Researcher: The target is a YbaB/EbfC family DNA-binding protein from Nocardiaceae. Its sequence is MTHARTTELDALVGRVQHRLDILRETHEQLDRIRFRVTSPDNLVTVVADGSGAMVELELAENLRSVSARRLSSTIATVAADAALAALDQREAILQSLQASLTDS

The starting design, a 66-residue minibinder, is ETLLERMRRIARNPTDLLEHQIRVHETFLRSLRAARGDGDDEEEARRRADELVDELLRRLAAERAA

Predicted complex (target, then binder):
Amino acid sequence: MTHARTTELDALVGRVQHRLDILRETHEQLDRIRFRVTSPDNLVTVVADGSGAMVELELAENLRSVSARRLSSTIATVAADAALAALDQREAILQSLQASLTDS
Amino acid sequence: ETLLERMRRIARNPTDLLEHQIRVHETFLRSLRAARGDGDDEEEARRRADELVDELLRRLAAERAA
């Protein structure tokens, strides 16, 4: 009884540790998400993280040929595209987590 | 603009759930290691761990369906 119970507890510790490792690996993958989008005219580049937040914005030096309204619209579009792509990467990672946890 | 609202909802829920599950598993693992050599809690601990994983899977599926 006591020996069998200790062996069962050791096995449970191993299963919980394994599940924790999977969760931590997934968290690290999500933290590393960066998705870069550049506008077709090459004037605007945005990088989004796994939350969809803009973490970098780069503007070309030759902006004198672009109206402020057009530039503003371009930034909004590129930022939305980068955010959606980063969130698609996040969804793929979360689907992989689900598969891993189902196997464990 | 429904796109922006959708992006905000997607960005919040699954990451928060993952971080919560990590903390719960860490706490549970510490409890199991403290109880080692005392078998009173073993079956309850296993059920609790299985329930936590099942809850995570349900939440992730619900997030994808929404």

Where does it sit?

Modeller: Its two helices lie against a largely helical site, where leucines and valines are flanked by charged side chains. All structures and outcomes here are predictions, with no measurements behind them. Each trial is compared with the parent sequence, the best design so far.

Researcher: Are the binder substitutions E to L at position 19 and H to D at position 25 worth keeping?

Modeller: No, predicted binding declines. In the first helix, E19 hydrogen-bonds to target H27, and H25 rests against target L20 and L23. The variant has no reliable pose, perhaps because aspartate puts charge against those leucines.

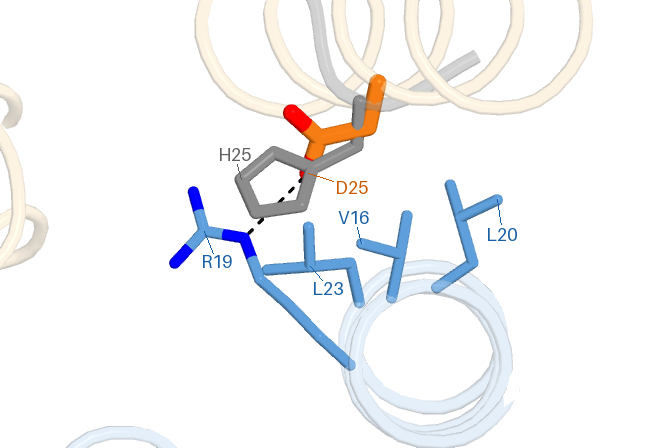
H to D at position 25 near target L20 and L23, with the old side chain gray, the new orange and target residues blue. In every panel, a dashed line is a polar contact in that particular model; the text follows the consensus of the predictions, so the two can differ.

Researcher: Do E to I at position 26 and E to D at position 42 make a stronger binder?

Modeller: No, a weaker one is predicted. Binder E26 forms a salt bridge with target R24, which isoleucine cannot do, while aspartate keeps the negative charge that sits near target E8. The new placement is uncertain.

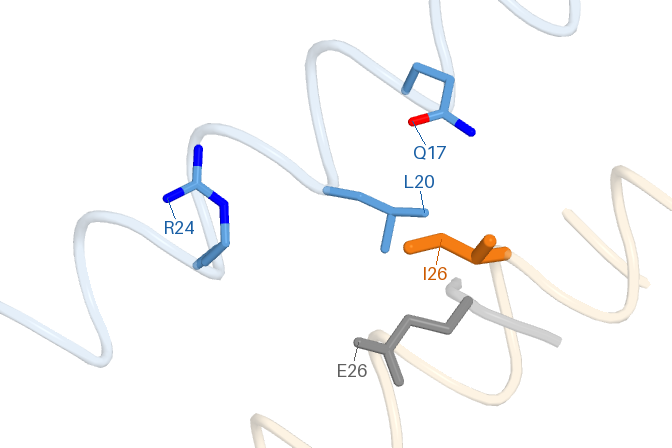
E to I at position 26, with target Q17, L20 and R24.

Researcher: How would M to V at position 7 and I to Q at position 22 change the interaction?

Modeller: They are expected to weaken it. Binder M7 covers target L84 and L87, and I22 nestles among target L20, L23, R24 and H27. No clear pose emerges; both substitutions may sacrifice hydrophobic packing.

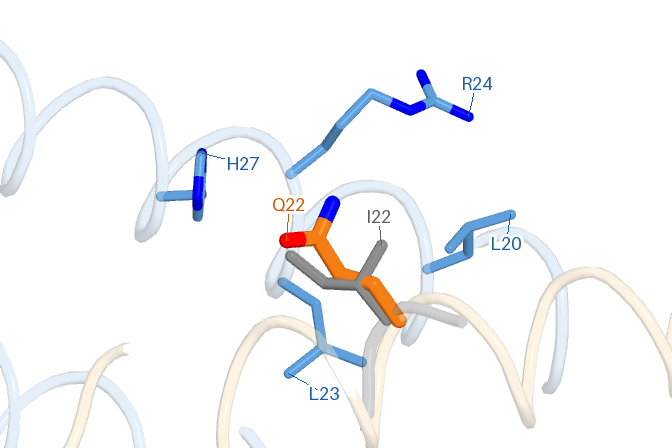
I to Q at position 22, with target L20, L23, R24 and H27.

Researcher: Good or bad for binding: R to L at position 33 and G to Y at position 39?

Modeller: Bad, by prediction. Leucine cannot replace the hydrogen bond from R33 to target Q17, and tyrosine may strain the loop where G39 grazes target R5. The variant's contacts are unresolved.

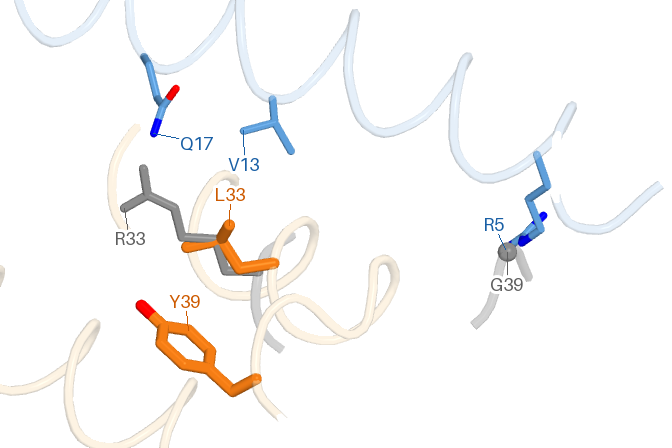
R to L at position 33 and G to Y at position 39, with target R5, V13 and Q17.

Researcher: Would E to Y at position 26 and D to A at position 40 be worth adopting?

Modeller: No, computed binding falls, leaving no dependable pose. Binder D40 only brushes target R5, so losing the salt bridge to target R24 is again a plausible cause.

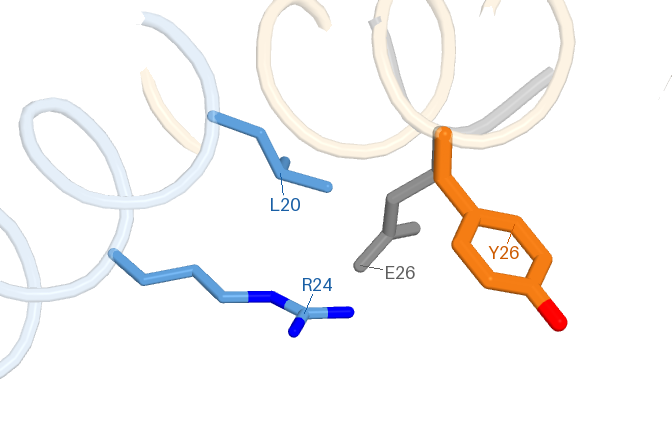
E to Y at position 26, with target L20 and R24.

Researcher: With E to R at position 19 and I to L at position 22, is binding stronger?

Modeller: No, it is modelled as weaker. Arginine may suit target H27 less than glutamate does, and leucine's different branching may fit poorly beside target L20 and L23. Without a trustworthy pose, both ideas remain tentative.

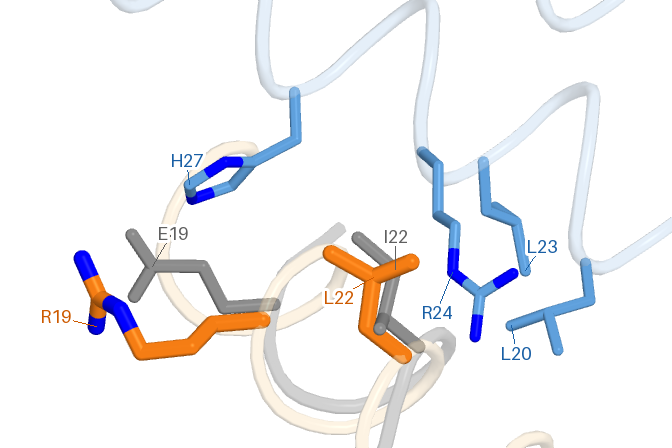
E to R at position 19 and I to L at position 22, with target L20, L23 and H27.

Researcher: What would M to Q at position 7 and E to I at position 26 do to the interaction?

Modeller: The prediction is that they weaken it. The binder's placement is doubtful, but glutamate would offer polarity to target L84 and L87, and isoleucine cannot pair with the charge of target R24.

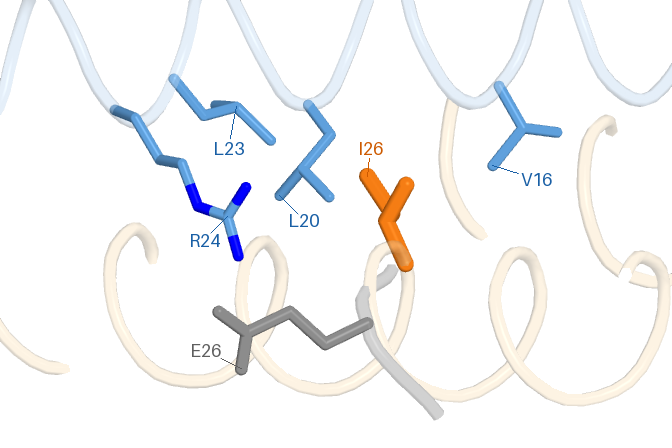
E to I at position 26, laid onto the parent's pose, with target L20 and R24.

Researcher: Are L to I at position 29 and L to P at position 60 good or bad?

Modeller: Neither; predicted binding is about the same, so the parent sequence stays. Binder I29 retains target V16 and Q17 but loses V13, and position 60 leaves target L94. The pose shifts, breaking the salt bridge from D50 to target R19. The contacts don't explain why these losses are tolerated.

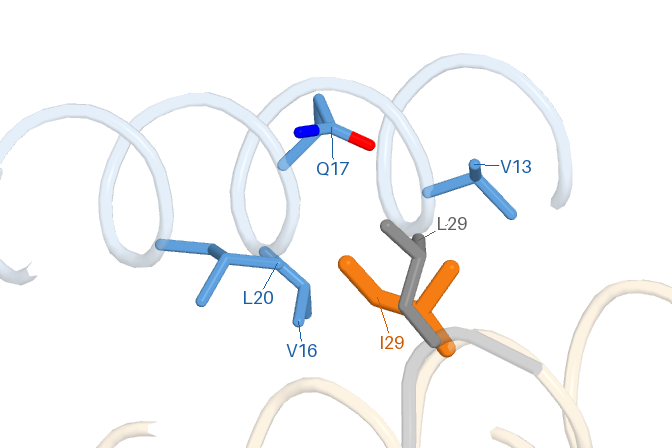
L to I at position 29, with target V13, V16 and Q17.

Researcher: Are T to D at position 15 and H to L at position 25 worth keeping?

Modeller: No, modelled binding drops. Binder T15 skims target L30, and H25 meets target L20 and L23. No convincing pose remains. Charge near target L30 may be costly, or histidine may fit better than leucine.

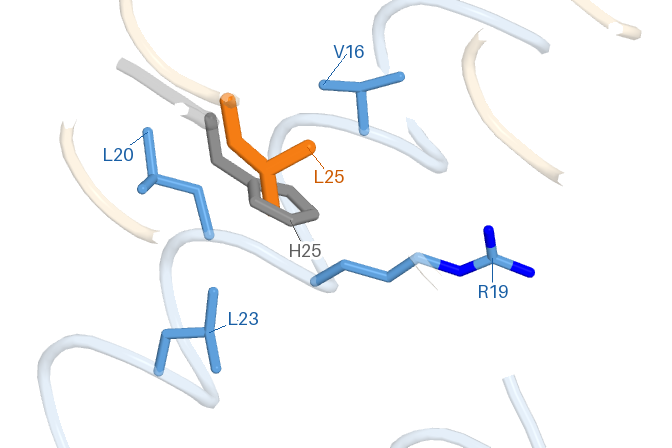
H to L at position 25, with target R19, L20 and L23.

Researcher: Does the variant with I to K at position 22 and E to W at position 42 bind more strongly?

Modeller: No, more weakly in the prediction, and its position is unsettled. Tryptophan removes a like charge near target E8, but burying lysine where I22 meets target L20 and L23 could outweigh that.

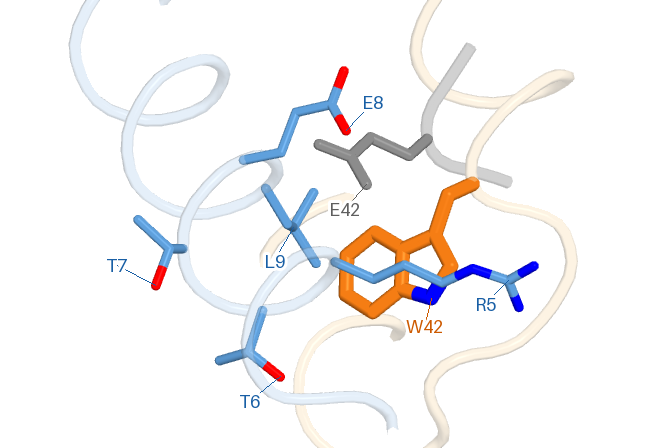
E to W at position 42, with target R5, E8 and L9.

Researcher: How would D to Y at position 50 and V to W at position 53 affect binding?

Modeller: Little change is expected, and neither is kept. Position 50 trades its salt bridge with target R19 for packing against target L12, and W53 only grazes the R19 that valine lay against. In the shifted pose, binder E43 pairs with target R5, possibly compensating.

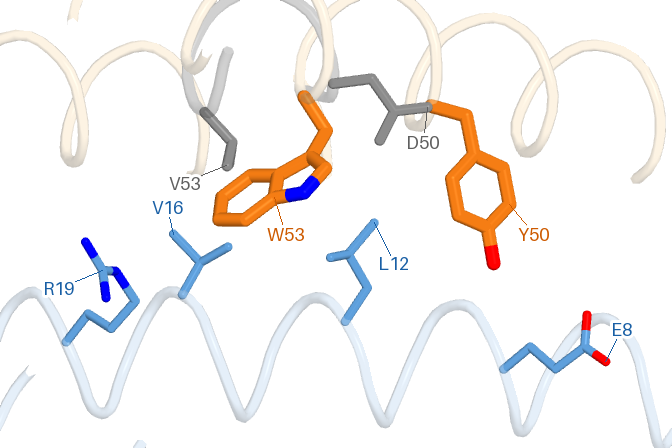
D to Y at position 50 and V to W at position 53, with the old binder laid onto the new pose near target L12 and R19.

Researcher: Good or bad: P to E at position 14 and D to E at position 38?

Modeller: Good, with a large predicted gain; this becomes the parent sequence. Where P14 simply lay against target R90, E14 forms a salt bridge and reaches target L94, despite the like charge of target E91. Binder L4 also gains target A80, A83 and L84. Removing proline may steady the helix. Position 38 has no lasting contact either way, though this trial cannot separate the substitutions.

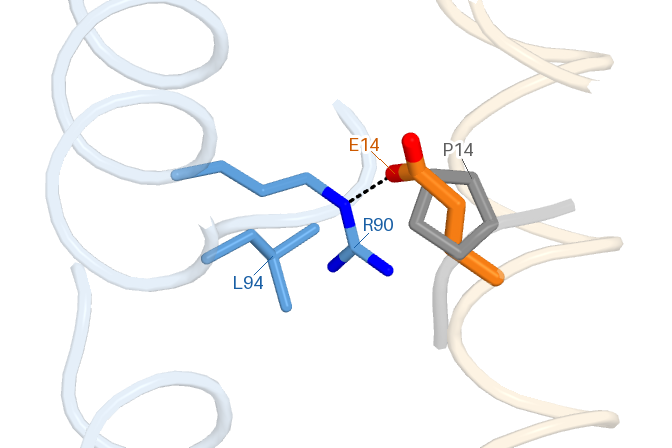
P to E at position 14, with target R90 and L94.

Researcher: Would L to V at position 18 and D to I at position 40 be worth adopting?

Modeller: Yes, predicted binding improves, and both carry forward. The smaller V18 keeps target H27 but gives up L23 and T26, while the previously free position 40 brushes target L9. Binder Q21 now meets target L23, and H25 replaces A49 in hydrogen-bonding to target R19, so the benefit may come from neighbours settling differently.

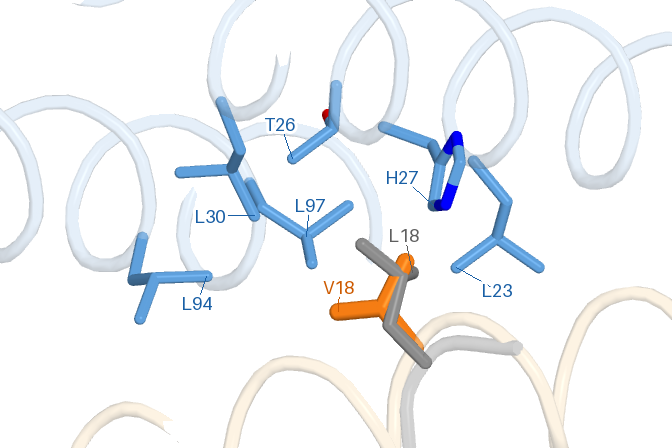
L to V at position 18, with target L23, T26 and H27.

Researcher: Do E to D at position 38 and E to L at position 42 give a stronger binder than the parent sequence?

Modeller: Yes, stronger as modelled, and both are kept. The restored D38 lightly touches target M1. Binder L42 keeps target E8 and L9 but loses L12. Removing its negative charge plausibly relieves repulsion from target E8, which now forms a salt bridge with binder R46, although H25 loses its hydrogen bond.

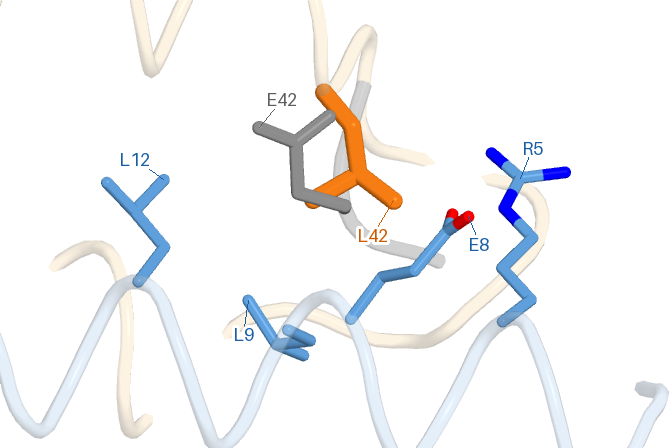
E to L at position 42, with target E8, L9 and L12.

Researcher: How would L to Q at position 32 and R to A at position 46 change the interaction?

Modeller: They are predicted to weaken it. Binder L32 sits against target L12 and V16, whereas glutamine merely skims target L9 and V13. Alanine still meets target L12 but loses the salt bridge to E8. Either loss could matter.

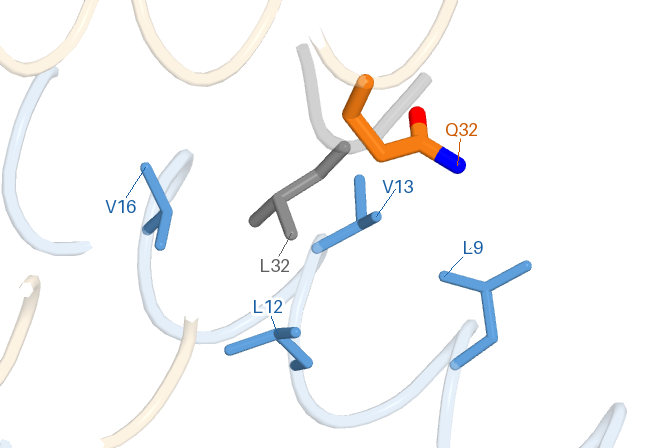
L to Q at position 32, with target L9, L12, V13 and V16.

Researcher: Good or bad for binding: G to D at position 37 and I to D at position 40?

Modeller: Bad, as computed. Position 37 loses its faint contact with target M1, and position 40 its backbone hydrogen bond to target R5, now just grazing target L9. Added charge may distort this already acidic loop.

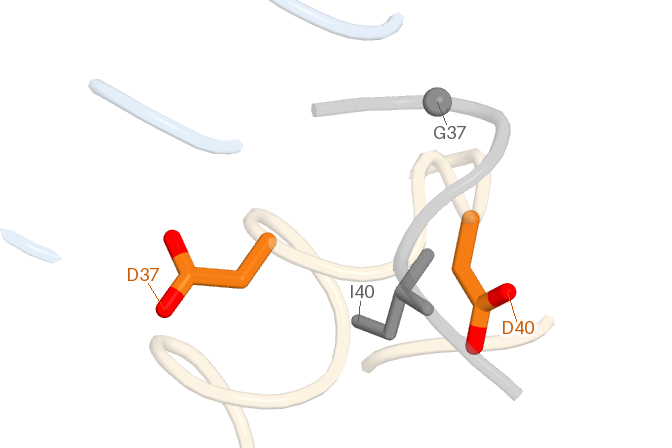
G to D at position 37 and I to D at position 40, with the old binder laid onto the new pose and no target residue close enough to draw.

Researcher: Are E to W at position 14 and I to H at position 22 worth keeping?

Modeller: No, predicted binding falls sharply. Tryptophan retains target L94 but forfeits the salt bridge to R90, and histidine loses contact with target H27. Binder E26 also loses its salt bridge to target R24. Disturbing both regions may explain the size of the drop.

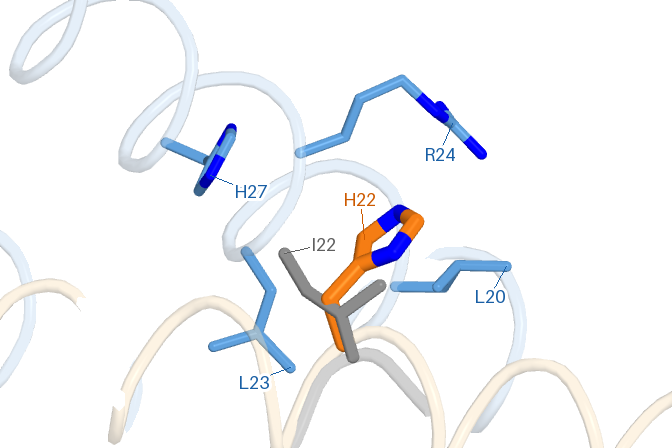
I to H at position 22, with target L20, L23, R24 and H27.

Researcher: Which design is best overall?

Modeller: The one carrying E14, V18, I40 and L42, predicted to bind far better than the start: ETLLERMRRIARNETDLVEHQIRVHETFLRSLRAARGDGIDLEEARRRADELVDELLRRLAAERAA

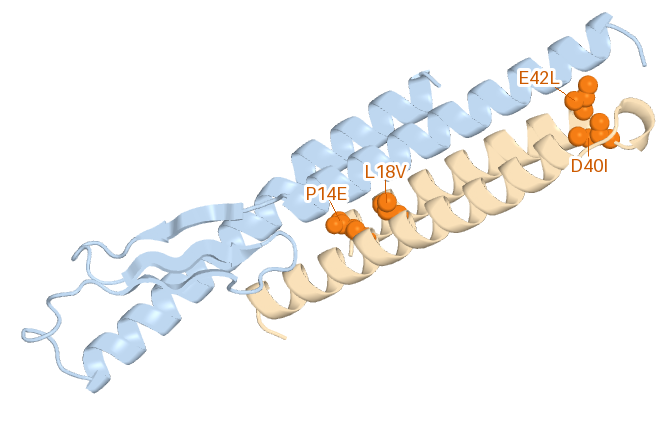
The final complex, with the target pale blue, the binder pale orange and side chains that differ from the start as orange spheres.

Researcher: What does this target want from a binder?

Modeller: The predictions favor a hydrophobic face on the first helix: L4 and M7 against target L84, I22 and the ring of H25 against target L20 and L23, and L29 and L32 around target V16. Valine suffices at position 18. They also favor complementary charges around that face, with binder E14, E26, R46 and D50 meeting target R90, R24, E8 and R19 respectively, and nonpolar side chains at binder positions 40 and 42.

Because substitutions come in pairs, individual preferences are inferences. Still, the predictions argue against replacing binder I22, H25 or E26, even with leucine at 22, and against proline at 14, a polar residue at 32, extra acid in the loop, or negative charge facing target E8.